Single edits to an antibody Fv against a MarR family regulator

The target was a DNA-binding MarR family transcriptional regulator from Desulfovibrionaceae: MPAQYQIDRFRHFNRFYTNYLGLLGNSLYGSEVNLSEARVLFELDGRPGSPARDLAARLGLDKGYLSRMLKRFARHGWLEETPSPDDARVKELRLSHAGTLFMAGLHRAAAGQAEEALAHLAPRDRTRLLDAMATIESVLAR

The starting Fv had these heavy and light chains: VH: QVQLVQSGAEVKKPGASVKVSCKAFGYIFTDAYIHWVRQAPGQGLEWVGWIDPEDGKTRYAQKFQGRVTMTRDTSISTAYMELSRLRSDDTAVYYCARQLFFGPSGLDSWGQGTMVTVSS VL: DIQMTQSPSSVSASVGDRVTIACQASQWVHLRLNWYQQRPGKAPQLLIYAAGILQSGVPSRFSGSGSGTDFTLTINSLQPEDFATYYCQQYDYYPTTFGGGTKLEIK

Predicted structure:
Amino acid sequence: MPAQYQIDRFRHFNRFYTNYLGLLGNSLYGSEVNLSEARVLFELDGRPGSPARDLAARLGLDKGYLSRMLKRFARHGWLEETPSPDDARVKELRLSHAGTLFMAGLHRAAAGQAEEALAHLAPRDRTRLLDAMATIESVLAR
Amino acid sequence: QVQLVQSGAEVKKPGASVKVSCKAFGYIFTDAYIHWVRQAPGQGLEWVGWIDPEDGKTRYAQKFQGRVTMTRDTSISTAYMELSRLRSDDTAVYYCARQLFFGPSGLDSWGQGTMVTVSS
Amino acid sequence: DIQMTQSPSSVSASVGDRVTIACQASQWVHLRLNWYQQRPGKAPQLLIYAAGILQSGVPSRFSGSGSGTDFTLTINSLQPEDFATYYCQQYDYYPTTFGGGTKLEIK
């Protein structure tokens, strides 16, 4: 049985790191979207033409939650539908031009976050941080 | 260091099959699609398809549908592309390349390429 | 399929020059366009994704612009290591397609 101080430290790290990454708020990178919404948008931008059911399956998302996200994206004017080449009754989702402009901003924010965080650190601290991350991955990955 | 290491060059006769491997290092294999792109000698780049290593789903360019099979073995972080009923115009360097699910939308790491030569 | 037309097919330039390479899609691809550099005997390397976003580790003398059907790659202050073939790629529609390439040669 783990000691209480070990449990507390583990939970403390989780709270710290998720807050540091901005994963708990409704705004990823200061944008209008949270992490779950960003995952959907990245998939639609990088691999356009997926039906909603395939997005839900691929990303492990609840269908109702995805439906509400897609409605929100449609209200922003970010979505387009096209008939599938294989079956015209199936609608494939992609980002509209407005959606791709939003994603350009999100791509820039994502690309800059790690660079900015690491650039802020002295080289010794960068090494220490990356070593710690590798240790976490090694231990928790089994 | 992200690295994709491919199997060695192959020489085949028309009508045969070839299977090229692509082993991933330095990242979590299931965090990216693996694309296959070929380049005939002196020519440009041609997309063959991709595989999702997580569940094995694939998408192929229509030109290769029925002749190409992409598979993976997540236990050894390796993707495979098999091309059957080879023709002389299948002679090319075959590259594997990754596309991260949550990252840059381009193919940000490429294997060294595998030369496949089809001749009698 | 979406045809990607690059121009010029080749260009000769000197170190320090500014070079612009054009890429035209046969239909609207929004911002879903990547640029790659391929040195002789090597695999392609990603330079730019989403039309204008510089890949990590790529020098700032590279830039991409454009949207819709017309895109450009610009190299400011050309360096010796930039002599290579450059490809654009659209990923708006399957099959994803590449341009025919632009070979950049030293003058």
């Amino acid at each position: 049985m783990p000691a209480q101080y070990q449990i507390d430290r583990f939970r403390h790290f989780n709270r710290f790191y998720t807050n540091y990454l901005g994963l708990l708020g409704n705004s990823l990178y200061g944008s209008e979207v949270n992490l779950s919404e960003a995952r959907v948008l990245f998939e639609l931008d990088g691999r356009p033409g997926s039906p909603a059911r395939d997005l839900a399956a691929r990303l492990g998302l609840d269908k109702g939650y995805l439906s509400r996200m897609l409605k929100r994206f449609a209200r922003h004017g970010w979505l387009e539908e096209t008939p599938s080449p294989d079956d015209a009754r199936v609608k494939e989702l992609r980002l509209s031009h407005a959606g791709t402009l939003f994603m350009a901003g999100l791509h820039r924010a994502a690309a800059g976050q790690a660079e900015e965080a690491l650039a802020h650190l002295a080289p010794r601290d960068r090494t220490r941080l990356l070593d710690a991350m590798a240790t976490i991955e090694s231990v928790l990955a089994r | 260091q992200v690295q994709l290491v491919q199997s060695g060059a192959e020489v085949k006769k028309p009508g045969a099959s070839v299977k090229v491997s692509c082993k991933a290092f330095g990242y979590i294999f299931t965090d990216a699609y693996i694309h296959w792109v070929r380049q005939a000698p002196g020519q440009g780049l041609e997309w063959v398809g991709w595989i999702d290593p997580e569940d094995g789903k694939t998408r192929y360019a229509q030109k290769f549908q029925g002749r190409v099979t992409m598979t993976r073995d997540t236990s050894i972080s390796t993707a495979y592309m098999e091309l059957s009923r080879l023709r002389s115009d299948d002679t090319a360097v075959y590259y594997c390349a990754r596309q991260l699910f949550f990252g840059p939308s381009g193919l940000d790491s490429w294997g060294q390429g595998t030369m496949v030569t089809v001749s009698s | 399929d979406i045809q990607m037309t690059q121009s010029p097919s080749s260009v000769s330039a000197s170190v320090g020059d500014r070079v612009t390479i054009a890429c035209q899609a046969s239909q609207w691809v929004h911002l879903r366009l990547n640029w790659y550099q391929q040195r002789p005997g090597k695999a392609p390397q990603l330079l730019i994704y989403a039309a204008g976003i510089l890949q990590s580790g790529v020098p700032s003398r590279f830039s991409g612009s454009g949207s819709g059907t017309d895109f450009t790659l610009t190299i400011n202050s050309l360096q010796p290591e930039d002599f290579a073939t450059y490809y654009c790629q659209q990923y708006d529609y399957y099959p994803t397609t590449f341009g025919g390439g632009t070979k950049l040669e030293i003058k």

The site comprised a target helix carrying R39 to G46, the loop at R47 and P48, R58 on another helix, R94 on a strand, and a helical face from H97 to R108. Antibody residues are marked heavy or light and numbered sequentially along each chain. Every structure and outcome here reflects a computer model's assessment of the interface, and none was measured in a laboratory. Each step made one edit to the reference, the best design up to that point.

Step 1, light D92Y in CDR-L3, was predicted to bind far more weakly than the starting reference. The aspartate had formed a salt bridge and a backbone hydrogen bond with target R94, whereas the tyrosine variant could not be placed reliably on the target. Added bulk, lost charge or both may have been responsible.

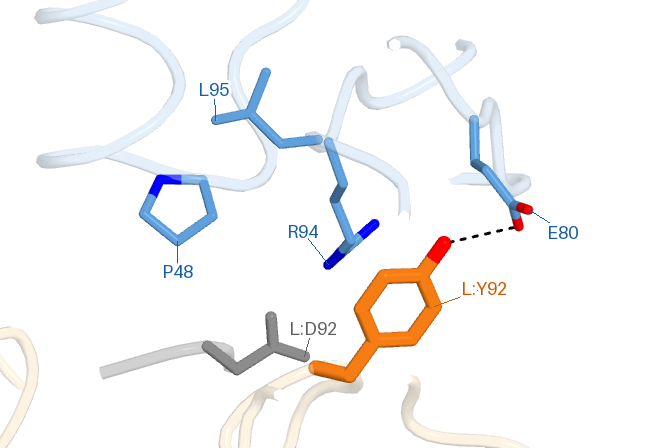
Light D92Y is shown with the old side chain in gray, the new one in orange, and target P48, E80, R94 and L95 in blue. Dashes in these pictures mark polar contacts in a single prediction; the text counts only contacts that most of the models share.

In step 2, heavy S105Q in CDR-H3 was computed to be strongly unfavorable. The serine had only grazed target D45 and H107, and glutamine left the binding geometry uncertain. A longer side chain may not have fitted, although such faint contacts explained little.

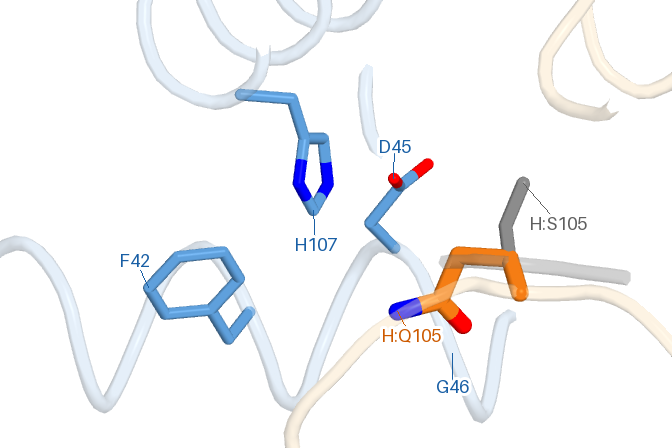
Heavy S105Q is shown with target F42, D45, G46 and H107.

Step 3 introduced heavy Y33K in CDR-H1, and the variant was predicted to bind much more weakly. The tyrosine had hydrogen-bonded to target E43 and rested against target R47. No dependable complex emerged with lysine, whose positive charge may have been repelled by that arginine.

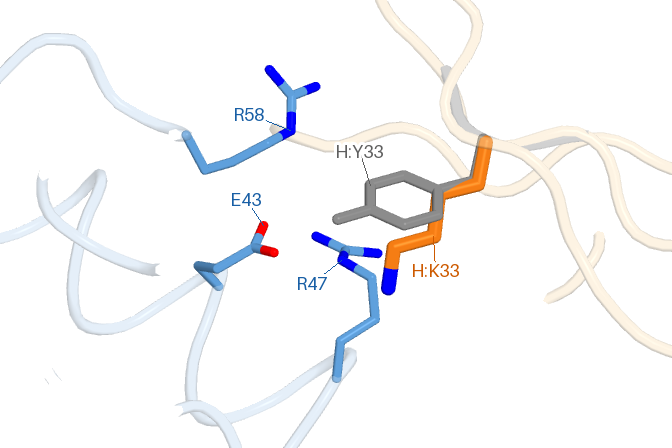
Heavy Y33K is overlaid on the reference pose beside target E43, R47 and R58.

Heavy S105K, in step 4, was computed to be highly unfavorable. The serine's marginal contacts with target D45 and H107 gave way to an uncertain placement. Lysine might in principle have paired with the aspartate, so this result, like that for glutamine, suggested limited room or a sensitive loop shape.

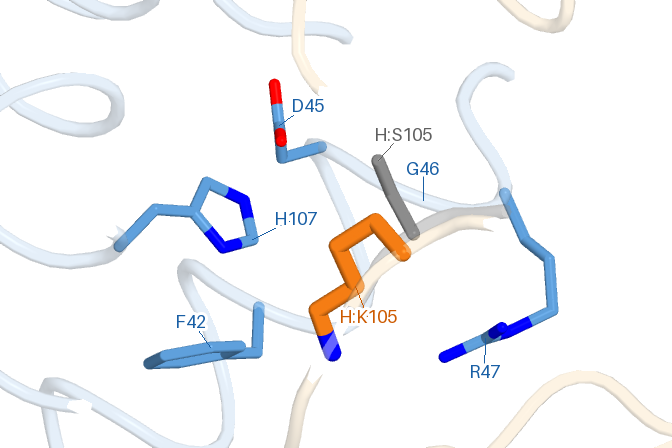
Heavy S105K is overlaid on the reference pose near target D45, G46, R47 and H107.

Step 5, light R32Q in CDR-L1, was predicted to bind more tightly and became the reference. The arginine had lain against target D45 and P48 and formed a salt bridge with D45, but it also sat near the positive charge of target R94. Glutamine kept a hydrogen bond to the D45 backbone, replaced the salt bridge with a hydrogen bond, and packed against target T100. A neutral amide probably satisfied the aspartate while relieving repulsion. Elsewhere, heavy E54 gained a salt bridge to target R58 and light H30 met target S96. Light D92 lost its salt bridge to target R94, suggesting that this pairing alone did not explain step 1.

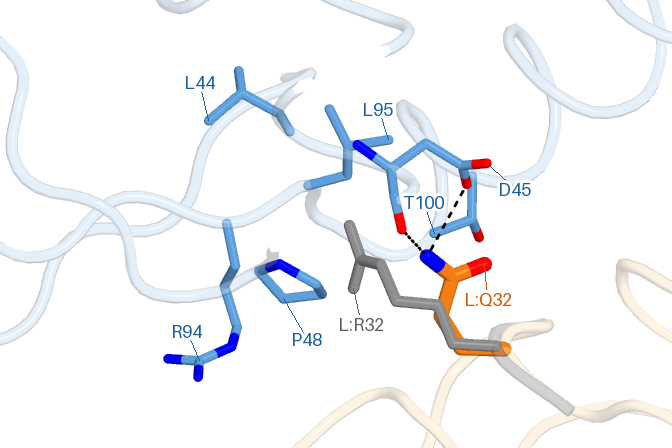
Light R32Q is shown with target D45, P48, R94 and T100.

In step 6, heavy S105P was computed to be strongly unfavorable against the new reference. The serine had made little contact with target D45 and H107, yet proline yielded no trustworthy complex. Together with glutamine and lysine, this suggested that CDR-H3 needed a small residue here that left its backbone unconstrained.

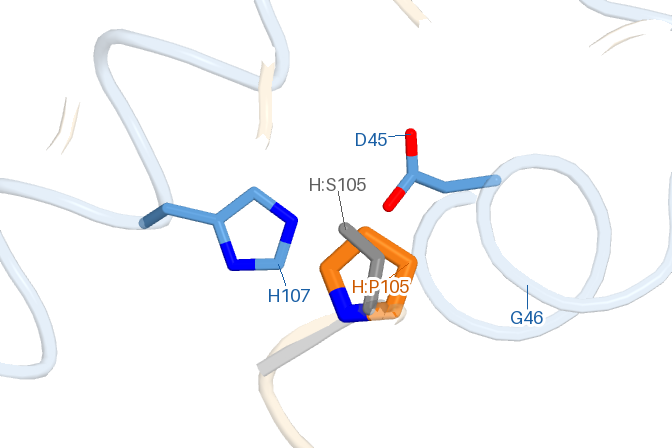
Heavy S105P is overlaid on the reference pose with target D45, G46 and H107.

With heavy I28T in CDR-H1, the step 7 variant was predicted to bind far more weakly. Isoleucine had leaned on target E137, and the smaller, more polar threonine left the Fv without a well-defined position. That contact alone did not account for so large an effect.

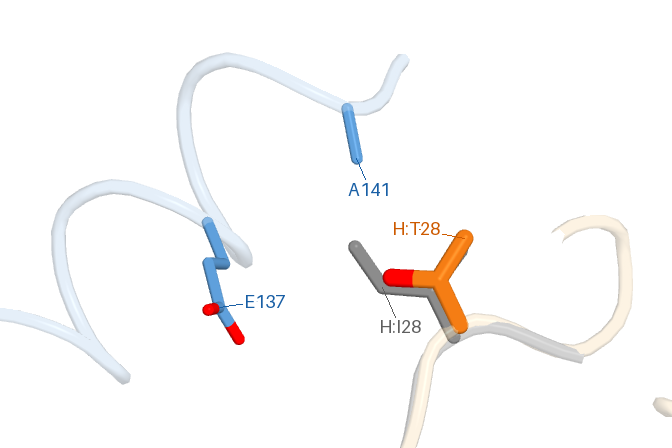
Heavy I28T is overlaid on the reference pose near target E137 and A141.

Step 8, heavy D52K in CDR-H2, was computed to be very unfavorable. The aspartate had formed salt bridges with target R47 and R58 and packed against the latter. The variant could not be modelled with confidence, plausibly because it put a positive charge between these arginines.

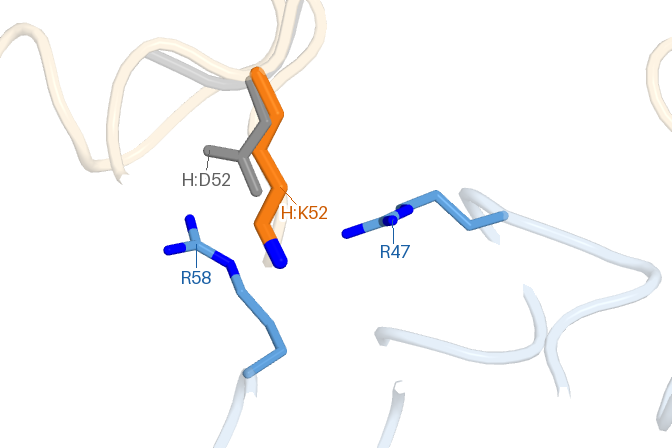
Heavy D52K is overlaid on the reference pose with target R47 and R58.

Heavy Y33W, in step 9, was predicted to bind much more weakly. In this reference, tyrosine hydrogen-bonded to target E43 and R47 and lay against R47. Tryptophan gave no reliable arrangement. Although still aromatic, it lacked the hydroxyl and may have been too large for the space.

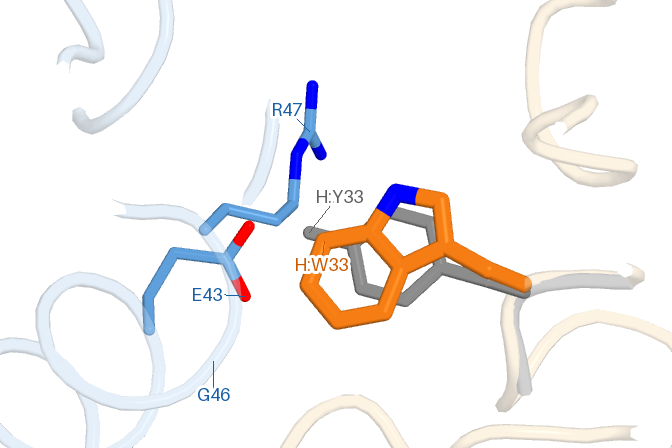
Heavy Y33W is overlaid on the reference pose beside target E43, G46 and R47.

Step 10 introduced heavy D52L, which was computed to be strongly unfavorable. Leucine could not reproduce the salt bridges to target R47 and R58, and the binding mode became uncertain. Since neutral and positive replacements both fared poorly, the negative charge was probably what mattered.

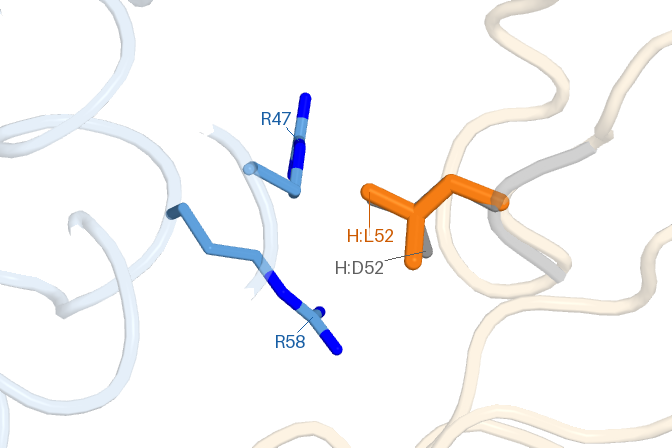
Heavy D52L is overlaid on the reference pose with target R47 and R58.

In step 11, heavy Y33D was computed to be favorable, and it joined light R32Q in the reference. The tyrosine's packing and its hydrogen bonds to target E43 and R47 were exchanged for a salt bridge to R47, against which heavy D52 now also packed. Set beside lysine and tryptophan, this suggested that a compact acid best complemented the arginine. The gain came despite the loss of heavy I28 packing against target E137, and of the heavy T30 backbone hydrogen bond and heavy E54 salt bridge to target R58.

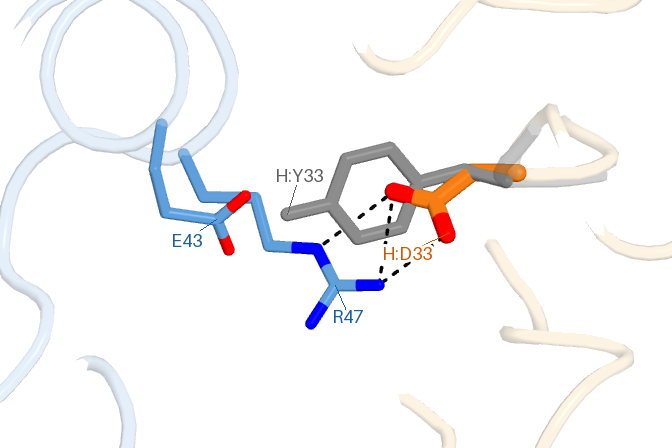
Heavy Y33D is shown with target E43 and R47.

The step 12 variant, heavy F102L in CDR-H3, was predicted to bind far more weakly. Phenylalanine had nestled against target R39 and F42, whereas leucine produced no convincing placement. Hydrophobicity alone was apparently insufficient, perhaps because a broad, flat ring better matched the arginine and aromatic surfaces.

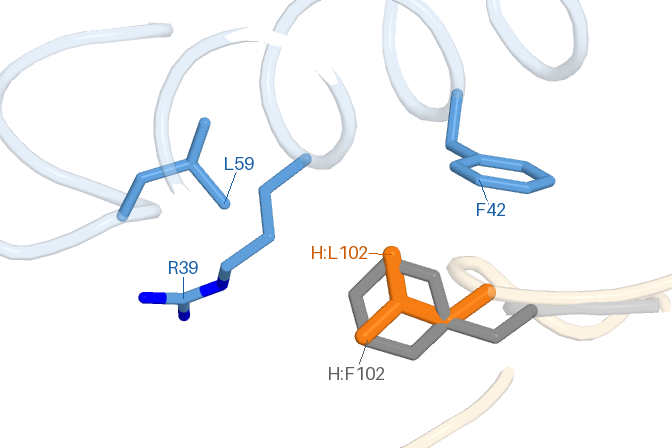
Heavy F102L is shown with target R39, F42 and L59.

In step 13, light Y91N in CDR-L3 was computed to be highly unfavorable. The tyrosine had only brushed target D45 and P48, and the asparagine complex was poorly defined. These contacts did not explain the result, though the ring may have supported neighboring antibody loops.

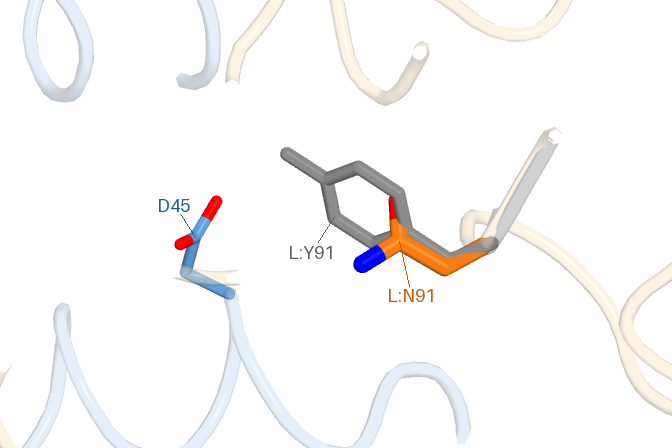
Light Y91N is overlaid on the reference pose near target D45.

Step 14, light H30K in CDR-L1, was predicted to bind more tightly and was kept. Histidine had hydrogen-bonded to target E80 and touched target S96, H97 and T100. Lysine retained that packing, formed a salt bridge with E80, and added packing and a hydrogen bond to the backbone at target L95. Its reach and charge apparently outweighed its closeness to the like charge of target R94. Heavy Q99 also gained packing against target G46, and light Y94 against target P48.

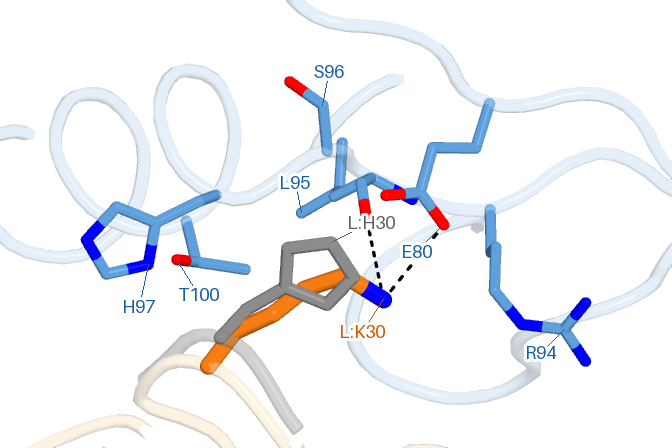
Light H30K is shown with target E80, R94, L95, S96, H97 and T100.

The best design overall carried light R32Q, heavy Y33D and light H30K. It was predicted to bind far more tightly than the start, with moderate confidence in the modelled interface. Its sequences were: VH: QVQLVQSGAEVKKPGASVKVSCKAFGYIFTDADIHWVRQAPGQGLEWVGWIDPEDGKTRYAQKFQGRVTMTRDTSISTAYMELSRLRSDDTAVYYCARQLFFGPSGLDSWGQGTMVTVSS VL: DIQMTQSPSSVSASVGDRVTIACQASQWVKLQLNWYQQRPGKAPQLLIYAAGILQSGVPSRFSGSGSGTDFTLTINSLQPEDFATYYCQQYDYYPTTFGGGTKLEIK

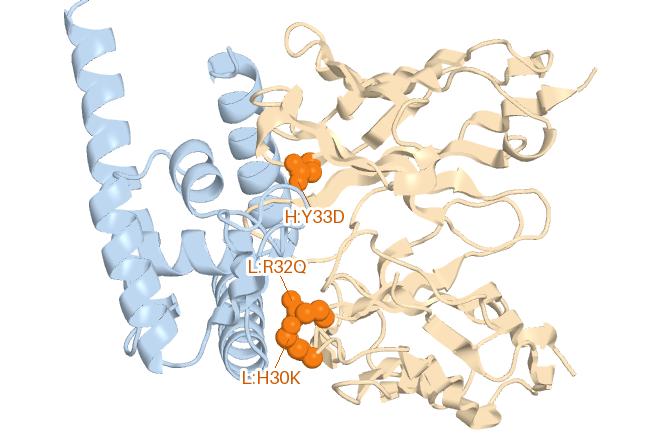
The whole complex is shown with the target in pale blue, the Fv in pale orange, and heavy D33, light K30 and light Q32 as orange spheres.

The predictions favored charges matched to each part of this target. Acids at heavy 33 and 52 engaged target R47, with heavy 52 also reaching R58. A long basic side chain at light 30 paired with target E80, while a neutral amide at light 32 suited target D45 near R94. An aromatic ring at heavy 102 was preferred against target R39 and F42. Light L31, Y49 and I53 covered the target helix from T100 to R108 but were not varied.

The predictions also favored retaining heavy I28, heavy S105, light Y91 and light D92, for less certain reasons. They argued against lysine or tryptophan at heavy 33, loss of the acid at heavy 52, leucine at heavy 102, and long side chains or proline at heavy 105.